The target was a bacterial protein containing a DUF2760 domain, and the sequence here may be just one domain of it. Its binding site was mostly helical, with nonpolar residues set among charged and polar ones, and took in some neighboring loops.

Target sequence: MSDNLSAKNLQNASLQTLVVLQRKGRLIDFLQENLSEYDDTQIGAAVRSIHSGCKETLSKYIDIKPIFKDEEGNEVTVDRGFDSRAIQLTGNVKGNPPFKGILRHRGWRAVKVQIPQLTSQEEGNNVLAPAEIEIL

Starting binder, a 91-residue miniprotein: GELKMPPFIRLLLRDLVKRLKQDLGITADDSEEFFEKFKDAPPSAVQEAIAYLRRMGVEDEGDIALMLLVLKYISDGKDTVENFIDFFRRN

In silico complex, binder last:
Amino acid sequence: MSDNLSAKNLQNASLQTLVVLQRKGRLIDFLQENLSEYDDTQIGAAVRSIHSGCKETLSKYIDIKPIFKDEEGNEVTVDRGFDSRAIQLTGNVKGNPPFKGILRHRGWRAVKVQIPQLTSQEEGNNVLAPAEIEIL
Amino acid sequence: GELKMPPFIRLLLRDLVKRLKQDLGITADDSEEFFEKFKDAPPSAVQEAIAYLRRMGVEDEGDIALMLLVLKYISDGKDTVENFIDFFRRN
């Protein structure tokens, strides 16, 4: 009973994120589209529209910061006790921290997450976007 | 007339039209004036077209990109101002 409610809440949170990205950015529509039938101008315009809508939506609900403040390409030091879930080391990794290496990607961390509450009519359903039917 | 865009692009354009109307107060006549002014302009006038859109209140980069896509299709003879304005009014 309790485990089932917890799994339902996690599913709802995941669906909420997709719903808001679809509402403003049409992300799901874009990902389901066959882009091979489009010319580059159409793809460019579509991508700018989707990017704008998704960026606006995420900026309202998730505060995303780089894990490293340094510029990519800079040498950085990784100290003992680093969070291995946040920092992935590659190449000639030998010995023990501290490690010195080149920052290849700054990474992303969510430092504040305020995903909107779905309305009660949306709770517990798996509809990401309604079908739309025009009656003539 | 019928707008000559793929279905997914028409969906993005429908969203654009709704934002123009509801958020920006832009009318079909405002849109027609823009397209009639720039449909025969040379490619070198693209920055002028962007500036015009910004003066109309269209400042979002995605919205500008979609307006310029429609302008290109009209300029290339693939669509017409009338087709877009009919689309604007229906949505």
């Amino acid at each position: 009973m309790s485990d089932n409610l917890s799994a339902k809440n996690l599913q709802n949170a995941s669906l909420q994120t997709l719903v808001v990205l679809q509402r403003k950015g049409r992300l799901i529509d874009f990902l389901q589209e066959n882009l091979s039938e489009y010319d580059d101008t159409q793809i460019g315009a579509a991508v700018r529209s989707i990017h704008s809508g998704c960026k606006e939506t995420l900026s309202k609900y998730i505060d995303i910061k780089p894990i490293f403040k340094d510029e990519e390409g800079n040498e950085v030091t990784v100290d003992r006790g680093f969070d291995s879930r946040a920092i992935q080391l590659t190449g000639n990794v030998k010995g023990n921290p501290p490690f010195k290496g080149i920052l290849r990607h700054r990474g992303w961390r969510a430092v504040k997450v305020q995903i909107p509450q779905l309305t009660s009519q949306e709770e517990g359903n798996n509809v990401l976007a309604p079908a739309e039917i025009e009656i003539l | 007339g019928e707008l000559k865009m793929p279905p997914f692009i028409r969906l993005l354009l429908r969203d654009l039209v709704k934002r123009l109307k509801q958020d920006l107060g832009i009318t079909a006549d405002d849109s027609e004036e823009f397209f009639e002014k720039f449909k025969d302009a040379p490619p070198s006038a693209v920055q002028e077209a962007i500036a015009y859109l910004r003066r109309m209140g269209v400042e979002d980069e995605g919205d500008i990109a979609l307006m310029l896509l429609v302008l290109k299709y009209i300029s290339d003879g693939k669509d017409t101002v009338e087709n877009f304005i009919d689309f604007f009014r229906r949505n």

The binder met the site mainly through its first and fourth helices. Every structure and binding effect below was computed, and none was measured. Each candidate made one or two swaps in the parent sequence, the best binder up to that point, and was compared with it.

## Candidate 1: M5L

Binder residue M5 sat in a loop and had no steady contact with the target. The predicted effect of M5L was neutral, so the parent sequence stayed. Leucine only grazed target Q42, probably too lightly to matter.

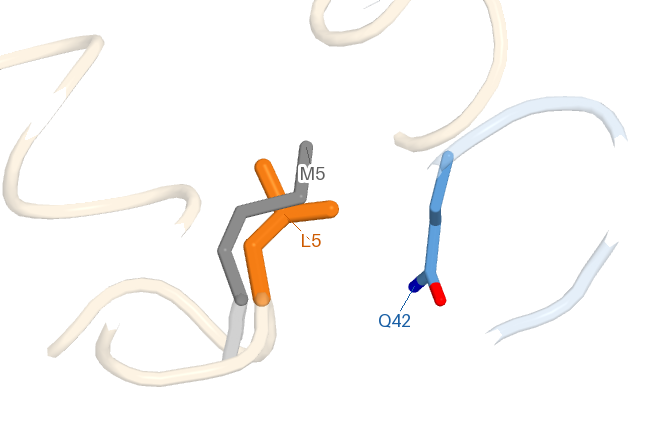
M5L near target Q42, with the old side chain in gray, the new one in orange and the target in blue. Dashes in these pictures mark polar contacts in a single prediction; the text goes by what most predictions agree on, which may be fewer bonds.

## Candidate 2: D60N

D60, in a binder loop, formed a hydrogen bond with target S52. The calculation was indifferent to D60N, and the swap was set aside. Asparagine kept the bond, suggesting that this contact did not need a charge.

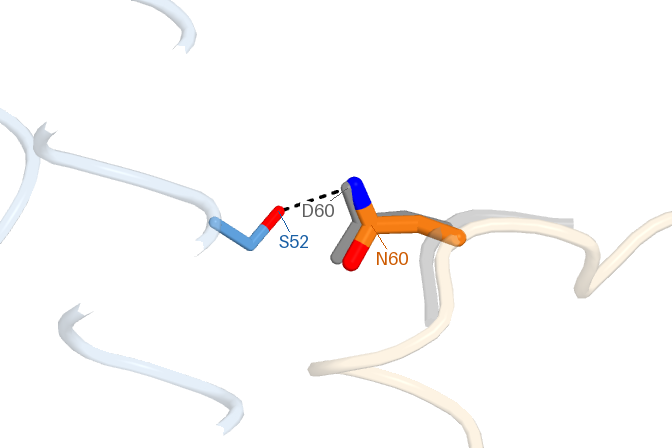
D60N beside target S52.

## Candidate 3: F8Q and A65S

F8, on the binder's first helix, lay against target R26, D29, F30, E33 and I50, while A65, on the fourth, touched target R48. Swapping both for polar residues was disfavored by the calculation. The complex could not be modelled with confidence. Losing nonpolar contact with F30 and I50 was a plausible cause, but neither swap was tried alone.

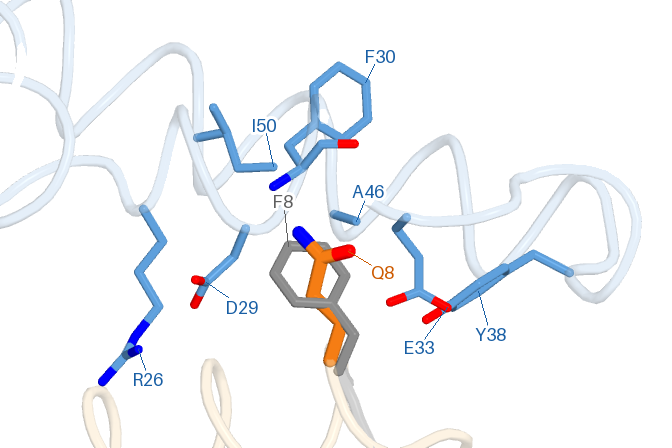
F8Q with target R26, D29, F30, E33, Y38, A46 and I50.

## Candidate 4: D15Q

D15, on the first helix, made a salt bridge with target R26. The predicted effect of D15Q was strongly negative, and the binder's placement became uncertain. Glutamine can hydrogen-bond but carries no charge, so the lost pairing with arginine was the likely reason.

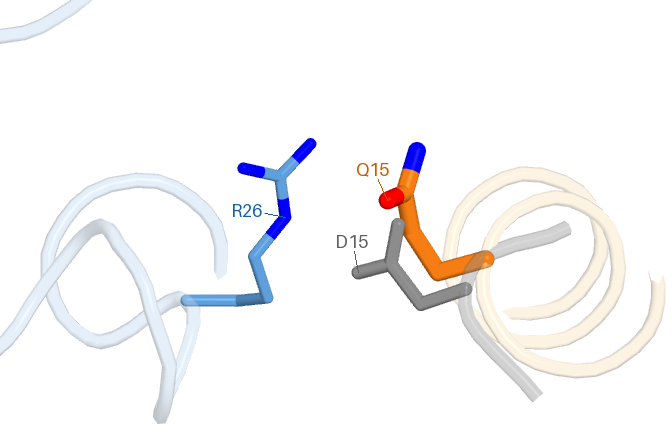
D15Q and target R26.

## Candidate 5: L69F

On the fourth helix, L69 rested against target T41, Q42 and A45. L69F was disfavored by the calculation and gave no reliable binding arrangement. The larger, rigid ring may have fitted poorly where the two helices met.

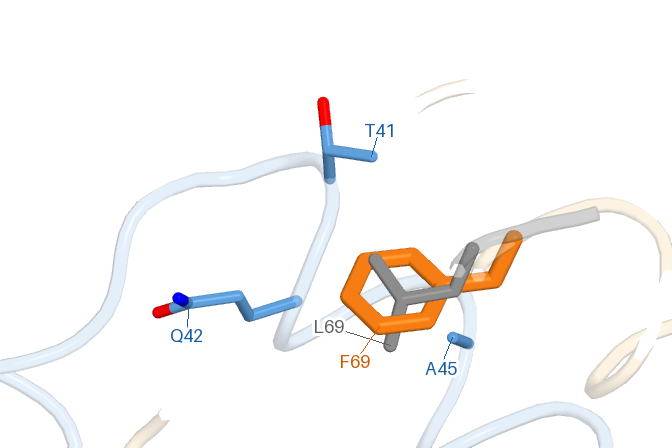
L69F facing target T41, Q42 and A45.

## Candidate 6: P7R and Q47E

Neither P7, on the binder's first helix, nor Q47, on its third, touched the target consistently. Together the swaps had a positive predicted effect, and both entered the parent sequence. R7 formed a salt bridge with target E33, while E47 still made no steady contact. The new charge pair offered a likely explanation, though this candidate alone could not separate the swaps.

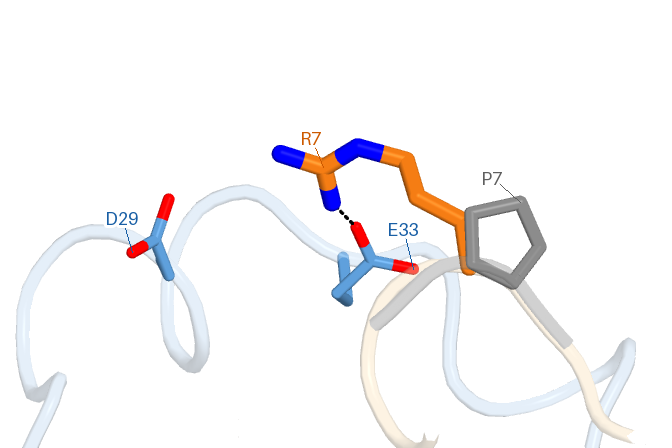
P7R near target D29 and E33.

## Candidate 7: Y73W

Y73, on the fourth helix, leaned on target Q42 and hydrogen-bonded to it. Y73W left the prediction about level and was not kept. Tryptophan only brushed Q42, while binder F8 gained contact with target A46. The tyrosine's hydrogen bond appeared to be dispensable.

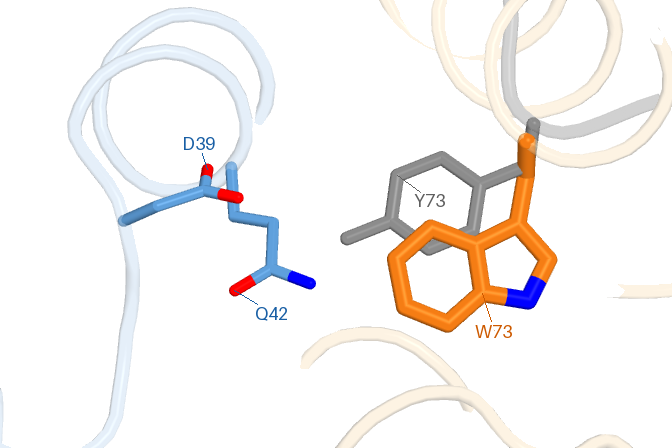
Y73W with target D39 and Q42.

## Candidate 8: G62Q

G62, also on the fourth helix, made glancing contact with target R48, S49 and S52. For G62Q the predicted effect was negative. Glutamine settled against S49 and the first helix gained some contacts, but binder L12, D60 and A65 lost their contacts with target R26, S52 and R48, respectively. Adding a side chain in this close space probably shifted the binder.

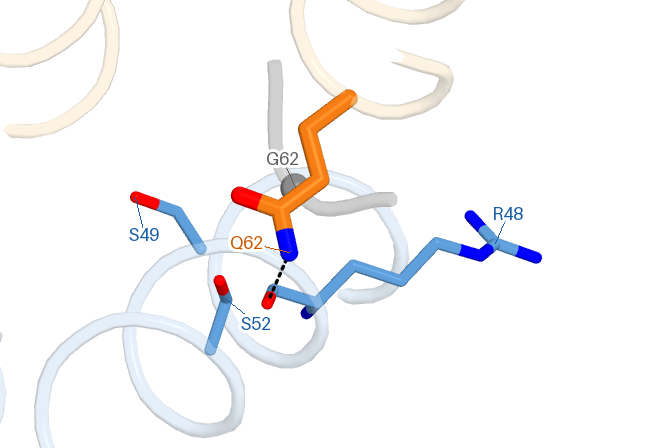
G62Q opposite target R48, S49 and S52.

## Candidate 9: Y73E

Y73E replaced the tyrosine that lay against target Q42 and hydrogen-bonded to it. The swap was strongly favored by the calculation and joined the parent sequence. The contacts did not explain why. Binder F8 gained target A46, but that had also happened with tryptophan. E73 itself sat near target D39, and binder D60 now lay near target E56, both like-charge pairings that would normally repel.

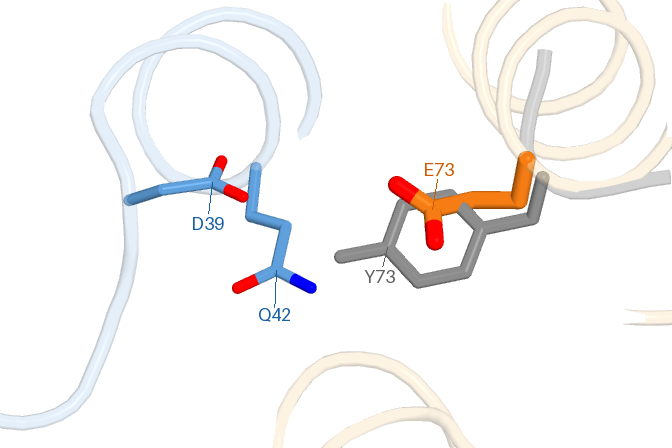
Y73E beside target D39 and Q42.

## Candidate 10: E73L

E73L put a nonpolar side chain in place of the glutamate near target D39. Its predicted effect was strongly negative. Leucine made no steady target contact, and removing the apparent repulsion brought no net benefit.

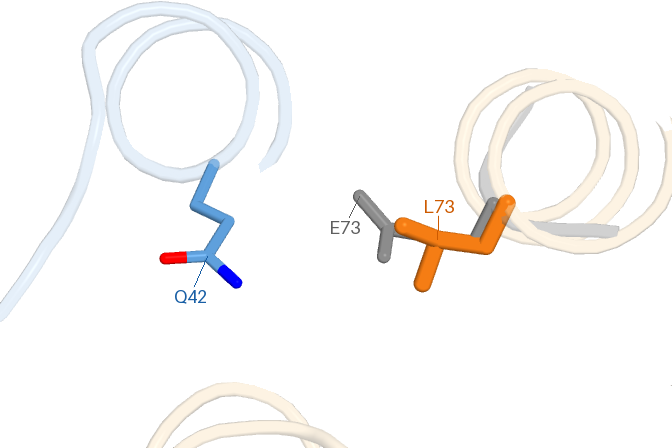
E73L and target Q42.

## Candidate 11: E73M

E73M exchanged the same glutamate, close to target D39, for flexible methionine. The calculation disfavored it, though less sharply than leucine, and E73 stayed. Methionine skimmed target Q42. Glutamate had outperformed every aromatic or nonpolar residue tried here, perhaps because a charged group suited a position exposed to water.

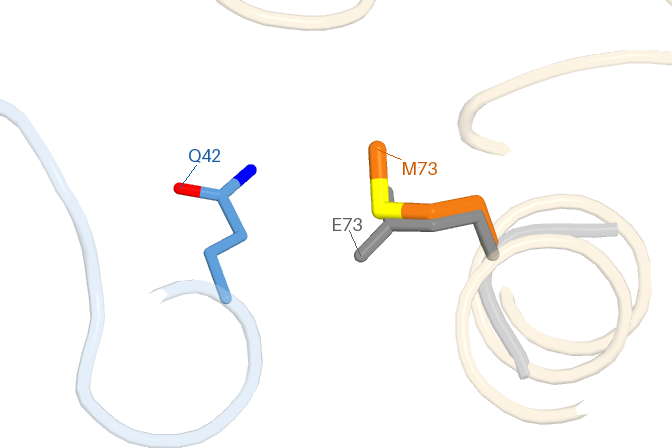
E73M and target Q42.

## Candidate 12: F8L

In the parent sequence, F8 touched target R26, D29, F30, E33, Y38, A46 and I50, with a backbone hydrogen bond to Y38. F8L had a positive predicted effect and was carried forward.

Leucine kept that bond and the contacts with D29, F30, E33 and Y38. Binder I9 now reached target A46, binder L12 reached target S49 and I50, and binder D60 no longer sat near target E56. A smaller side chain that was still nonpolar may have let the whole helix seat better.

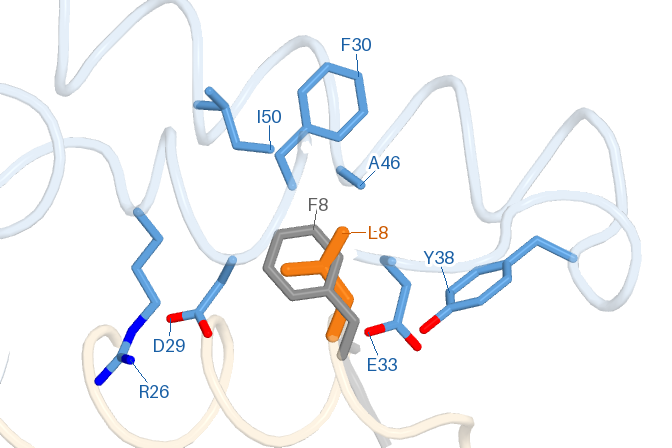
F8L among target R26, D29, F30, E33, Y38, A46 and I50.

## Candidate 13: L11H and D15E

On the first helix, L11 touched target R26 and D29, and D15 held its salt bridge to R26. The two swaps together were disfavored by the calculation. H11 retained only D29, while E15 kept the bridge but came near the like-charged target E132. Binder R7 also lost a salt bridge to D29, and binder I9 lost target A46. Either the more polar histidine or the longer acid could have been responsible.

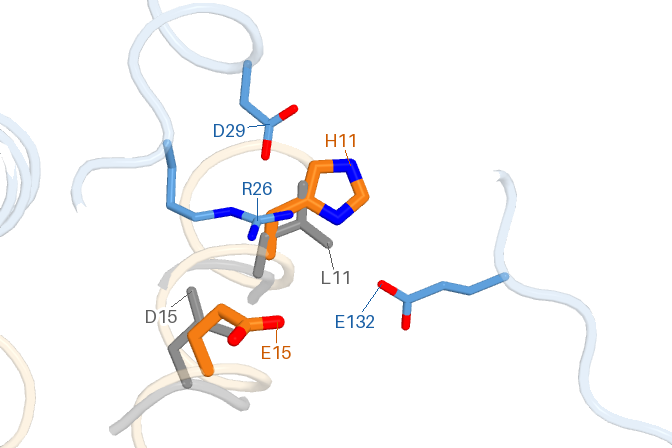
L11H and D15E with target R26, D29 and E132.

## Candidate 14: K72E

K72, on the fourth helix, lay against target T41. Reversing its charge with K72E made little difference to the prediction, so lysine remained. Glutamate touched T41 only faintly, which suggested that neither the contact nor the charge counted for much.

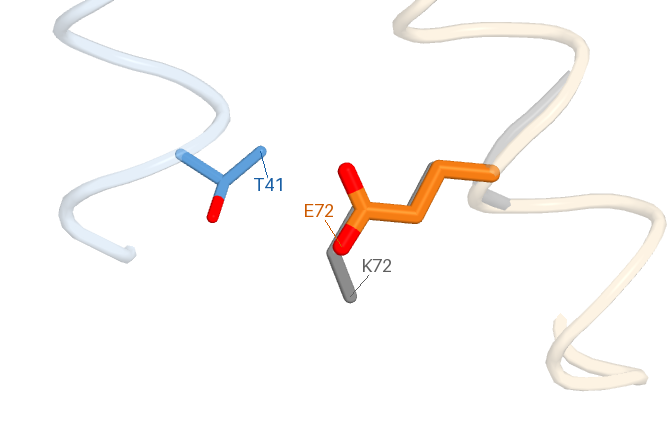
K72E next to target T41.

## Candidate 15: R7P

Binder R7 formed salt bridges with target D29 and E33, and R7P restored the original proline while leaving binder E47 in place. The predicted effect was negative. Proline made only slight contact with target E33 and Y38. This isolated a benefit from arginine, most likely its pairing with the two acids.

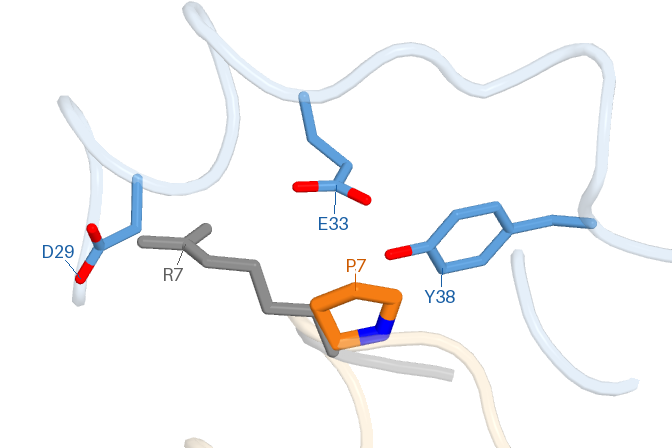
R7P with target D29, E33 and Y38.

## Candidate 16: L11F

L11F placed an aromatic ring where leucine had touched target R26 and D29. The calculation neither favored nor disfavored it, and the parent sequence stood. Phenylalanine kept R26 but not D29, and binder R7 lost its bridge to D29. The position seemed to tolerate extra nonpolar bulk without gaining from it.

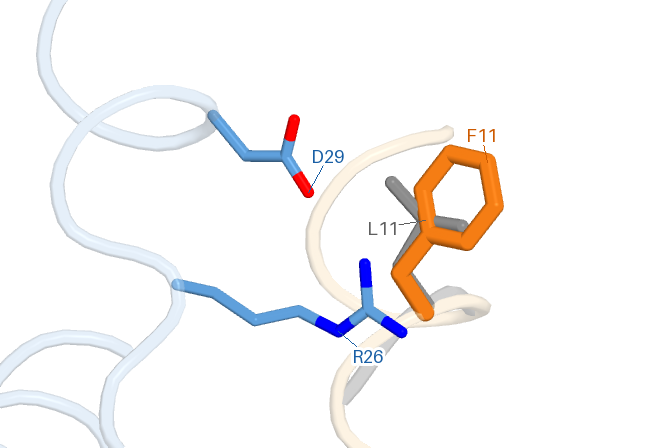
L11F beside target R26 and D29.

## Candidate 17: I9M and L66S

I9, on the first helix, contacted target Y38, Q42 and A46, while L66, on the fourth, rested on target S49. The combined predicted effect was negative. M9 kept only A46, and the short S66 scarcely reached S49. Thinner packing probably accounted for the decline, although it could not be assigned to either swap.

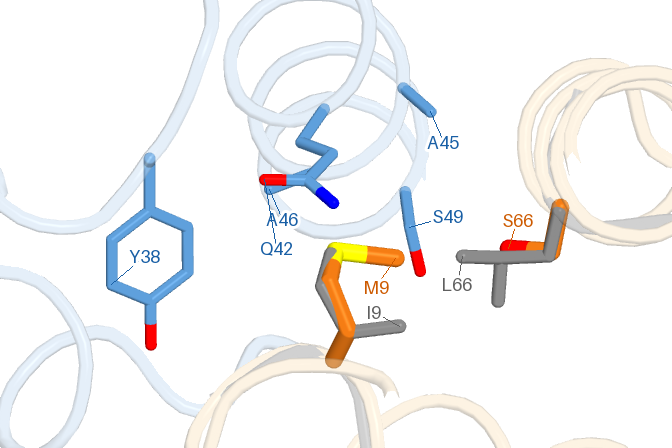
I9M and L66S with target Y38, Q42, A45, A46 and S49.

## What the predictions favored

The best design was candidate 12, carrying P7R, F8L, Q47E and Y73E. It was strongly favored over the starting binder by the calculation, and its interface was modelled with confidence.

Final binder: GELKMPRLIRLLLRDLVKRLKQDLGITADDSEEFFEKFKDAPPSAVEEAIAYLRRMGVEDEGDIALMLLVLKEISDGKDTVENFIDFFRRN

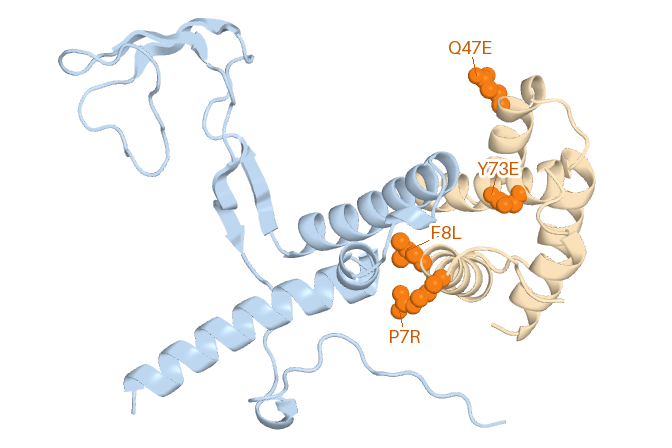
The final complex, with the target in pale blue, the binder in pale orange and side chains that differ from the start as orange spheres.

The predictions favored a first helix with a nonpolar face flanked by complementary charges. Binder L8, I9 and L12 covered target F30, Y38, A46 and I50, with leucine preferred to phenylalanine at position 8. On either side, arginine at binder position 7 paired with target D29 and E33, and aspartate at 15 paired with target R26.

On the binder's fourth helix, the predictions favored glycine at 62, leucine at 69 against target T41, Q42 and A45, and glutamate at 73, a preference the contacts left unexplained. Binder positions 5, 11, 60 and 72 each tolerated the single swap tried there.

The changes to avoid, by these calculations, were removing the charge at binder position 7, 15 or 73 and adding bulk at 62 or 69. Paired swaps that put polar residues into nonpolar contacts also fared poorly, though no one position could be blamed.